# Interface edits in a minibinder designed against UPF0235 protein DIU54_10785

Target, the bacterial UPF0235 protein DIU54_10785: MADGIRPVDGGVRIDVRVTPRASRTAVEGVREGRLLVRVTAPPVDRAANDAVVEALADFFDTPRRHVRIVAGEKGRSKTIEITGLSADAAAARIARG

Starting design, an 89-residue minibinder: HLTPEERRRYLREFEEAFREILRILRGNPRARRKFLRLVREYLRSGDVEDFEENIDVWAYFLSLEDPELAERLEKYVNELPDAADRLSQ

Here is the predicted structure of the unmutated complex.
């Protein structure tokens, strides 16, 4: 099982570490059990959280409505749930970079 | 679960980032006072998520007011909450 990626019924949960106000949006791979995500959005008015959801939906090629923050709404460490994506598929996509 | 050696390392990283932020903020006493209040609140509460949010919001508004200063702080504004995060694990 890849660190920070675990199957759930109907999808996958992924632990992420977010950097807001980054110079570019990027999904950078797993470090210390968390997927590193950079977003350009400021950390106000849910903008950073919305940007994280958009970035992950784009990265995993899944509808935005399937991507939800299920823990860590505040702070940089979050758990994301993606319905309709298997843990194996998520891990394979992350490994491709 | 951190070893005593890992805990000492992350405390040093926290202290170093904290010290560098204060040094850079010498020219902006208002921003410096706000920053110190946020750190004091974190040390009182131990609430890492709240600290990270407040530091990120503080840094954002500083970047609107004084973008050059905010750029100089960028490295340490990321290192400080990262050290706090590691200490909480």
């Amino acid at each position: 099982m890849a660190d920070g990626i675990r199957p759930v019924d109907g999808g996958v949960r992924i632990d992420v570490r977010v950097t807001p106000r980054a110079s570019r949006t990027a999904v950078e791979g797993v470090r210390e059990g968390r997927l590193l995500v950079r977003v350009t959005a400021p950390p106000v008015d849910r903008a950073a959280n919305d940007a994280v959801v958009e970035a992950l939906a784009d990265f995993f090629d899944t509808p935005r409505r399937h991507v939800r923050i299920v823990a860590g709404e505040k702070g940089r460490s979050k758990t994301i749930e993606i319905t309709g994506l298997s843990a194996d598929a998520a891990a394979a996509r992350i490994a491709r970079g | 679960h951190l070893t005593p050696e890992e805990r000492r390392r992350y405390l040093r990283e926290f202290e170093e980032a904290f010290r560098e932020i204060l040094r850079i903020l010498r020219g902006n006493p208002r921003a410096r006072r706000k920053f110190l209040r946020l750190v004091r609140e974190y040390l009182r509460s131990g609430d890492v998520e709240d600290f990270e949010e407040n530091i990120d919001v503080w840094a954002y508004f500083l970047s609107l007011e004084d973008p050059e200063l905010a750029e100089r702080l960028e490295k340490y504004v990321n290192e400080l909450p990262d050290a706090a995060d590691r200490l909480s694990q």

The target site was rich in basic side chains, with R17, R31 and R34 on strands and R21, K74 and R76 in loops. It also included the acidic E32 and a nonpolar loop segment, P42, P43 and V44. Structures and binding outcomes alike were computed rather than measured, so each verdict is a prediction from a modelled interface.

The starting binder met this site with helices 3 and 4. On helix 3, E49, D50 and E53 gathered around target K74, E52 paired with target R17, D56 paired with target R76, and Y60 covered the nonpolar loop. On helix 4, N78 hydrogen-bonded to target R76, while D82, D85 and R86 formed salt bridges across target R17, R34 and E32. All edits refer to binder positions.

## Mutant 1: E52R/Y60D

E52R/Y60D yielded a binder predicted to grip the target far less firmly than the starting design. On helix 3, E52 had formed a salt bridge with target R17 and a hydrogen bond to the backbone of target R76, while Y60 had rested against target R21, P42, P43 and V44. The mutant could not be placed reliably. Plausibly, arginine was repelled by its basic neighbours and aspartate made a poor cover for the nonpolar loop.

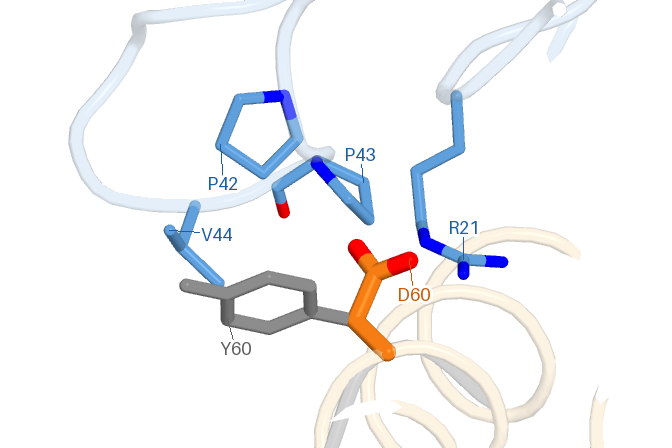
Y60D laid onto the earlier pose near target R21, P42, P43 and V44, with the old side chain gray, the new one orange and target residues blue. The close-ups each come from a single predicted structure, whose polar contacts are dashed; the text follows the consensus of the predictions, so the two can differ.

## Mutant 2: S63E/N78S

With S63E/N78S introduced, predicted affinity fell sharply. On helix 3, E63 turned a hydrogen bond with target R21 into a salt bridge, but on helix 4 the shorter S78 lost the hydrogen bond to target R76. Binder P81 and D82 gained contacts with that arginine, and binder V57 with target P43. Given these gains, the contacts did not readily explain so large a loss.

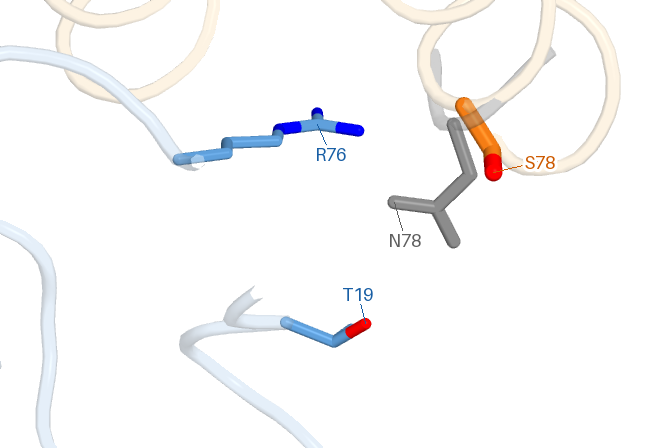
N78S beside target T19 and R76.

## Mutant 3: E52Q/D85R

Swapped into the starting design, E52Q/D85R severely impaired modelled binding. Neutral Q52 made a hydrogen bond to target R17 in place of a salt bridge. On helix 4, R85 gave up salt bridges to target R17 and R34, pairing with target E32 but bringing a positive charge close to R17. Poorer charge matching around that arginine probably outweighed the hydrogen bonds gained elsewhere.

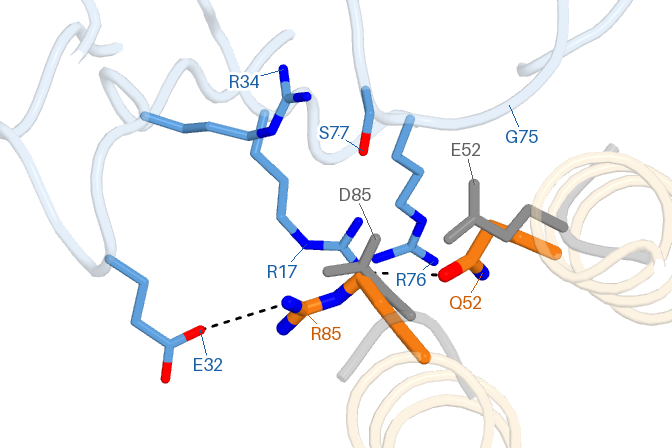
E52Q/D85R among target R17, E32, R34, G75, R76 and S77.

## Mutant 4: Y76H/D85E

Y76H/D85E was predicted to disfavor complex formation. Binder position 76, on helix 4, made no stable target contact with either side chain. The longer E85 kept the salt bridge to target R34 and gained a hydrogen bond to target S77, but lost the salt bridge to target R17. Aspartate may have fitted better between the arginines, although an indirect effect of H76 could not be excluded.

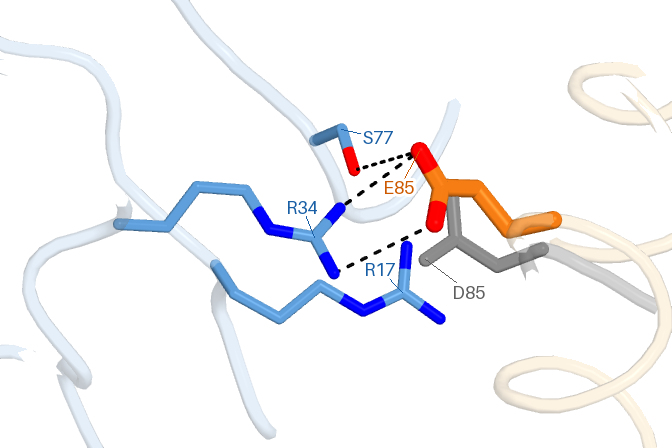
D85E with target R17, R34 and S77.

## Mutant 5: Y60W/P81K

Edited by Y60W/P81K, the binder was expected to bind much less strongly. Y60 had covered the target's nonpolar loop, and P81, on helix 4, had only grazed target R17 and R76. No dependable model of the new complex emerged. The larger indole may have fitted the loop poorly, or the lysine may have been repelled by the arginines.

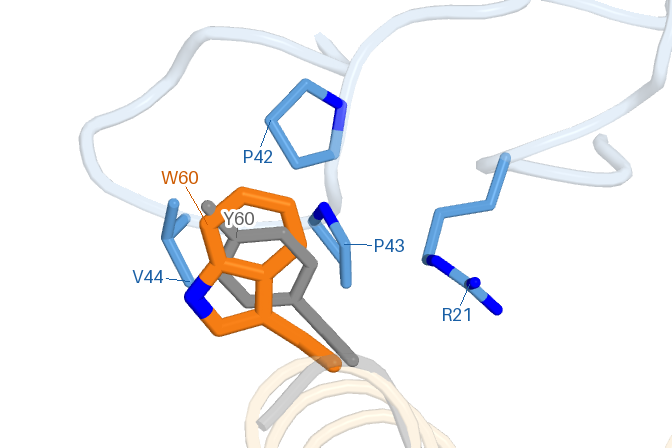
Y60W laid onto the earlier pose, with target R21, P42, P43 and V44.

## Mutant 6: D56P/S63N

D56P/S63N gave a binder with a far weaker predicted grip than the starting design. Within helix 3, D56 had lain against target P20 and P43 and paired with target R76, while S63 had hydrogen-bonded to target R21. The mutant's placement was uncertain. Proline lacks both the charge and the backbone amide hydrogen of aspartate, so it could have cost the salt bridge and distorted the helix.

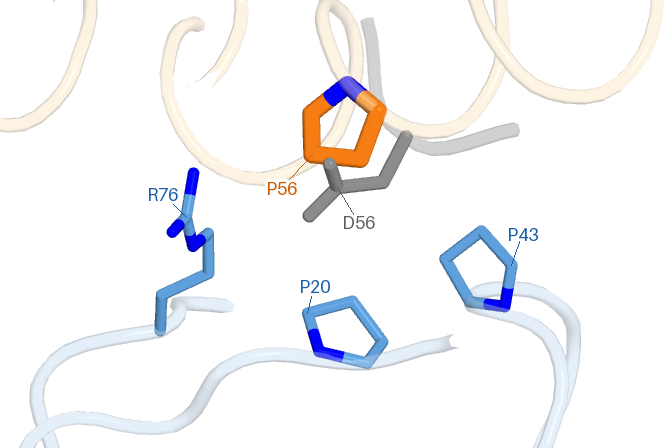
D56P near target P20, P43 and R76.

## Mutant 7: V57I/D85Y

With V57I/D85Y in place, computed affinity fell. On helix 3, I57 only brushed target P43 and V44, as valine had. Y85 still lay against target R17 and hydrogen-bonded to target R34, but no longer formed salt bridges with them. A neutral hydroxyl was probably an inadequate substitute for a carboxylate here.

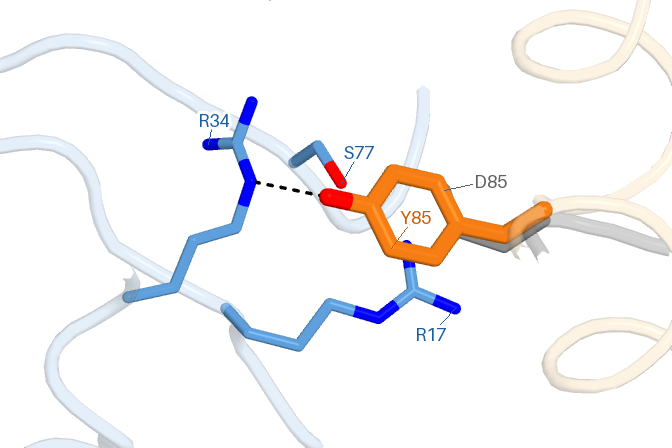
D85Y with target R17, R34 and S77.

## Mutant 8: D50G/N78M/R86F/Q89M

Introduced into the starting design, D50G/N78M/R86F/Q89M impaired predicted binding. G50 lost the salt bridge to target K74, and F86 merely leaned on target E32, with which arginine had paired. M78 made a backbone hydrogen bond with target R76, while the terminal M89 remained marginal to the interface. The lost charge pairs offered a plausible explanation, though no edit was tested alone.

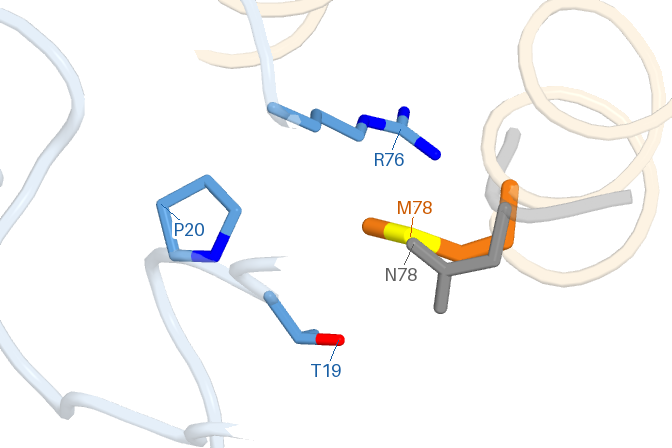
N78M near target T19, P20 and R76.

## Mutant 9: V57N/A59G

V57N/A59G disfavored complex formation in the prediction. On helix 3, N57 kept valine's faint contact with target P43 and V44, and G59 lost alanine's faint contact with target R21. Binder D56 also lost its packing against target P20. These small differences explained little, but asparagine and glycine are both poor helix formers and may have loosened helix 3.

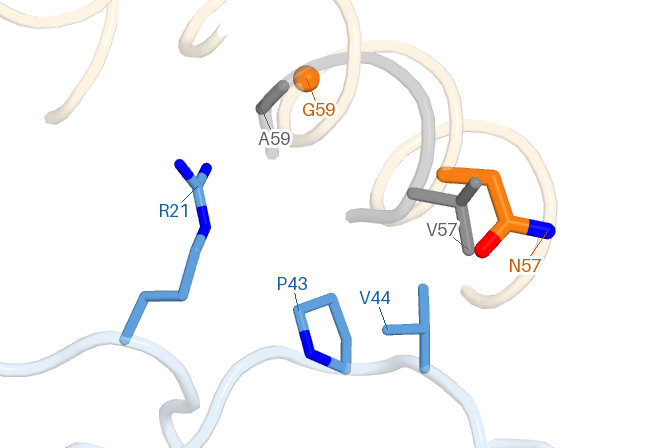
V57N/A59G with target R21, P43 and V44.

## Mutant 10: D56Y/Y60L

Carrying D56Y/Y60L, the binder was expected to bind far less strongly. Its position on the target could not be established. Tyrosine removed the charge with which D56 had engaged target R76, and leucine removed the ring that had spanned target R21, P42, P43 and V44. Either loss could have unseated this stretch of helix 3.

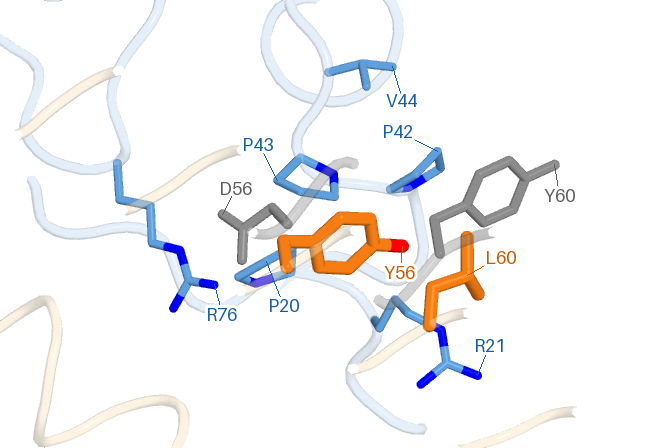
D56Y/Y60L among target P20, R21, P42, P43, V44 and R76.

## Mutant 11: E41K/V77I

E41K/V77I yielded a binder predicted to grip the target more firmly than the starting design. Position 41, on helix 2, had no lasting target contact before or after, and I77, on helix 4, only skimmed target R76, as valine had. The contacts therefore did not explain the gain. This mutant became the best design so far, and both edits were carried forward.

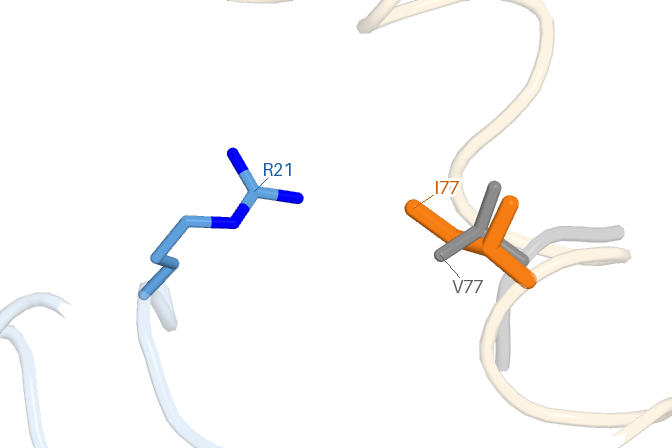
V77I shown with target R21.

## Mutant 12: E49K/E53R

With E49K/E53R introduced, predicted affinity dropped far below that of the best design so far. In that design, E49 lay against target G75, and E53 both packed and formed a salt bridge with target K74. The mutant had no trustworthy bound arrangement. Reversing both charges on helix 3 probably set up repulsion with the target loop bearing K74 and R76.

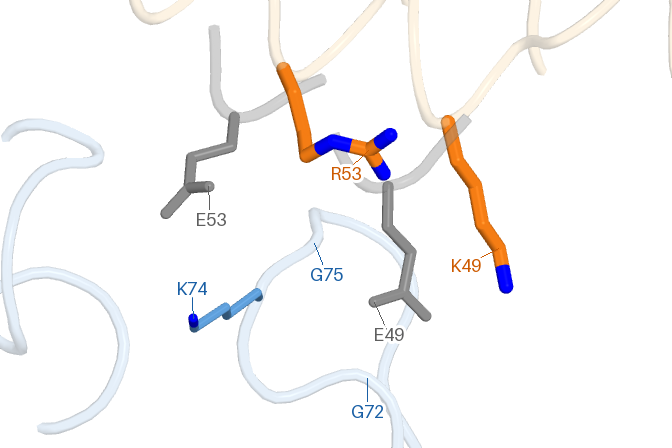
E49K/E53R near target G72, K74 and G75.

## Mutant 13: E15A/E53Y

Swapped into the best design so far, E15A/E53Y boosted modelled binding. Position 15, on helix 1, stayed out of the interface. Y53 lost the salt bridge to target K74 but still lay against it, and binder E49 gained a hydrogen bond to the backbone of target G75. An aromatic ring may suit the lysine's aliphatic stem, with binder D50 available to meet its charge, although E53Y was not tested alone. Both edits were carried forward.

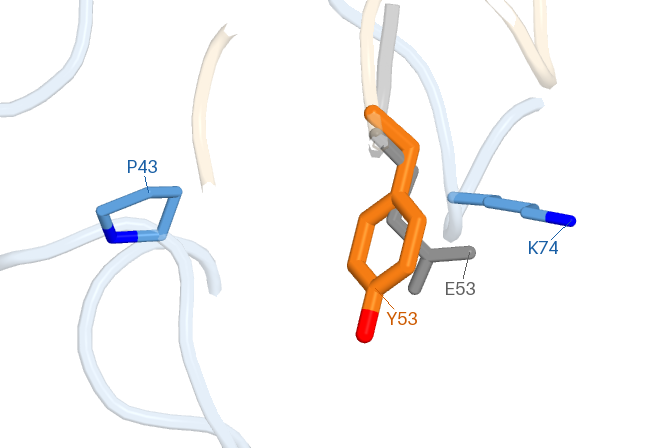
E53Y with target P43 and K74.

## Mutant 14: D56E/I77L/P81L/R86N

D56E/I77L/P81L/R86N was predicted to strongly disfavor complex formation relative to mutant 13. E56 kept aspartate's contacts with target P20, P43 and R76. L81 settled against target R76, whereas L77 lost touch with it, and N86 gave up the salt bridge to target E32. That lost pair, or strain from the longer acid at binder position 56, may have contributed, but the contacts only partly explained the decline.

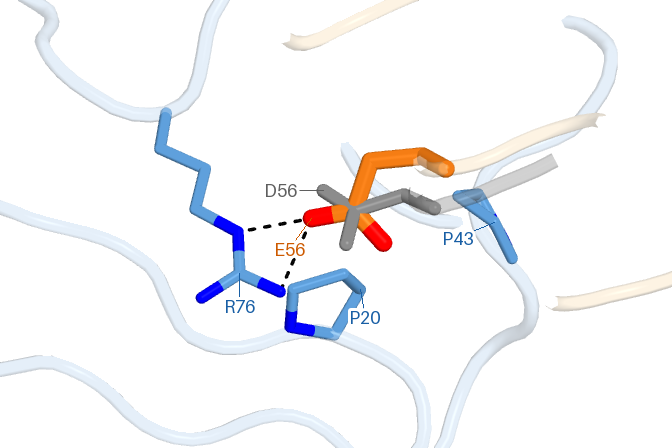
D56E beside target P20, P43 and R76.

## Mutant 15: D56E/N78Y

Edited by D56E/N78Y, the best design so far was expected to bind much less strongly. D56 and N78 had engaged target R76 from helices 3 and 4, and the mutant could not be positioned with confidence. Enlarging both side chains may have crowded the arginine. The recurrence of D56E in a large loss suggested, without proving, that length mattered at position 56.

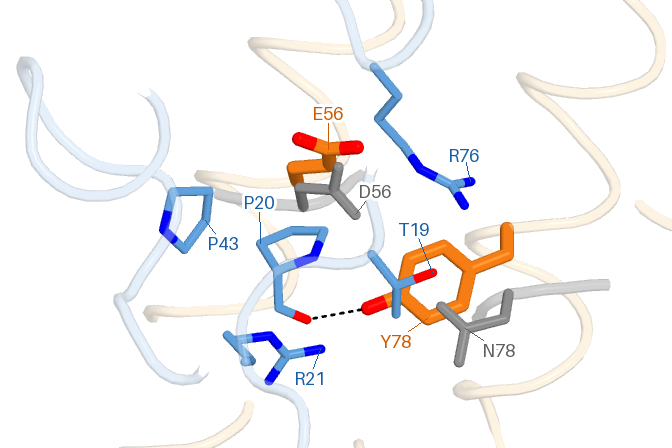
D56E/N78Y among target T19, P20, R21, P43 and R76.

## Mutant 16: L2P/N78E/L80I/P81F

L2P/N78E/L80I/P81F produced a firmer predicted grip than the best design so far. E78 turned the hydrogen bond with target R76 into a salt bridge, and F81 pressed against the same arginine, which proline had scarcely reached. Neither P2, in a binder loop, nor I80, on helix 4, engaged the target.

Giving target R76 both a carboxylate and an aromatic neighbour plausibly outweighed the loss of binder D82's salt bridge to target R17 and of binder D56's packing against target P20. The individual contributions were not separated, and all four edits were carried forward.

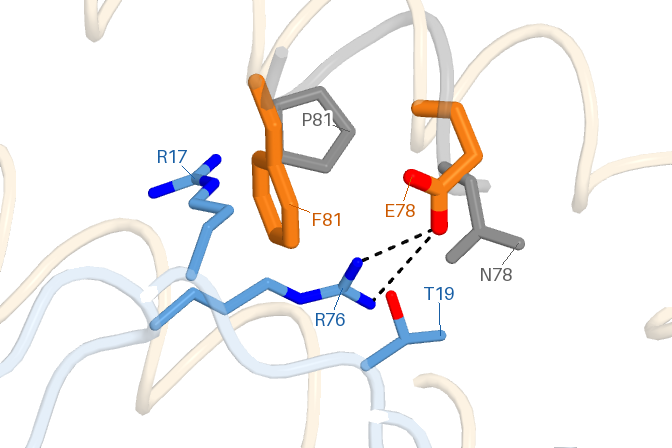
N78E/P81F with target R17, T19 and R76.

## Mutant 17: E49M/E52F/Y60W/E78F

With E49M/E52F/Y60W/E78F introduced into mutant 16, computed affinity fell steeply. E49 had hydrogen-bonded to the backbone of target K74, E52 and E78 had paired with target R17 and R76, and Y60 had covered the nonpolar loop. No reliable complex was obtained. Replacing the acids with hydrophobic side chains probably left target charges unmatched, and tryptophan may again have fitted poorly.

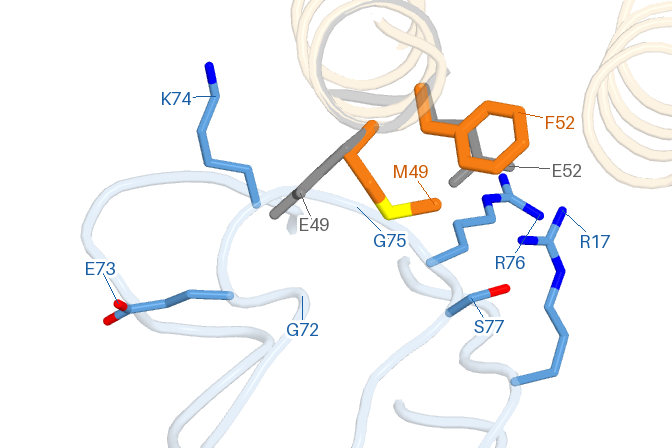
E49M/E52F laid onto the earlier pose, with target R17, G72, E73, K74, G75, R76 and S77.

## Mutant 18: E49L/D50G/D82Y/D85S

Placed in the best design so far, E49L/D50G/D82Y/D85S greatly impaired predicted binding. L49 lost the hydrogen bond to the backbone of target K74, while G50 and S85 lost salt bridges to target K74 and R34, respectively. Y82 packed against target R31, and binder E74 found new partners in target R21 and R76. These gains apparently could not replace the acids' hold on the target from both helices.

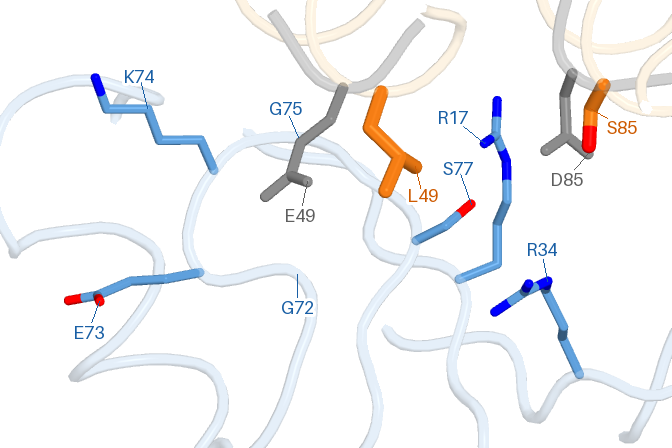
E49L/D85S with target R17, R34, G72, E73, K74, G75 and S77.

## Mutant 19: E5A/I77V

E5A/I77V was predicted to leave complex formation essentially unaffected. Neither position 5, on helix 1, nor position 77, on helix 4, held a steady target contact before or after. Restoring valine at no apparent cost suggested that isoleucine was dispensable in this background. The edits were not carried forward.

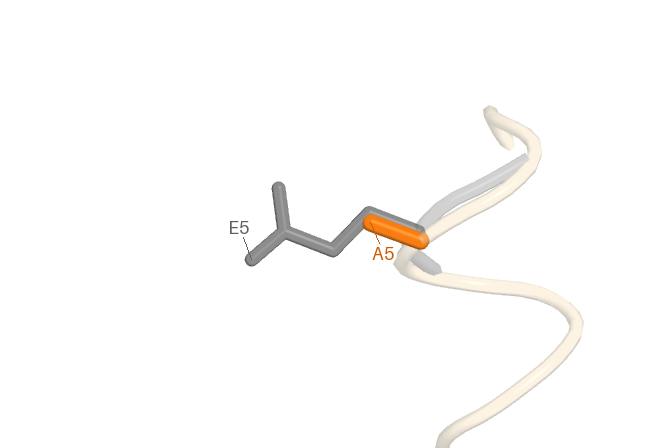
E5A, with no target residue close enough to be drawn.

## The final design and what the target favored

The best design overall was mutant 16: HPTPEERRRYLREFAEAFREILRILRGNPRARRKFLRLVRKYLRSGDVEDFEYNIDVWAYFLSLEDPELAERLEKYIEEIFDAADRLSQ

It carried L2P/E15A/E41K/E53Y/V77I/N78E/L80I/P81F and was predicted to bind far better than the starting design, through a confidently modelled interface.

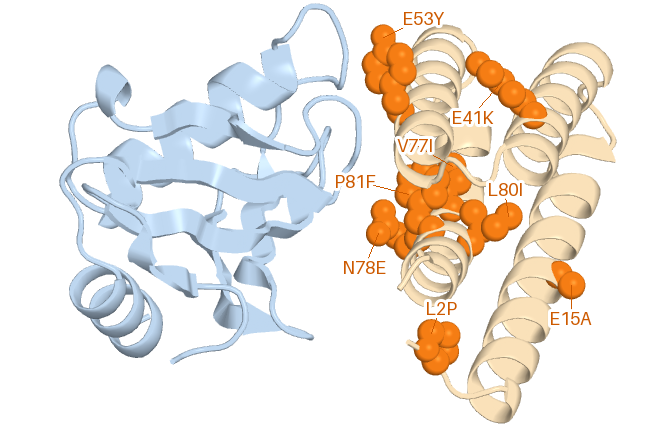
The whole final complex, with the target pale blue, the binder pale orange and side chains that differ from the start as orange spheres.

Because edits always came in groups, preferences at single positions remained inferences. The predictions favored an acidic face on binder helices 3 and 4: E49 and D50 at target K74, E52 at target R17, D56 and E78 at target R76, and D85 at target R34. Binder R86 supplied the opposite charge for target E32, and the small, polar S63 met target R21. Aromatic rings complemented the charges, with binder Y53 against target K74, F81 against target R76 and Y60 across target P42, P43 and V44.

The predictions disfavored designs that placed basic residues at binder positions 49, 52, 53, 81 or 85, neutralized the acids listed above, or put proline or glycine into helix 3. Even conservative replacements of D56, Y60 and D85 appeared only in weaker predicted binders. The favored pattern kept short acids at 56 and 85 and tyrosine at 60, with acidic and aromatic side chains together around target K74 and R76.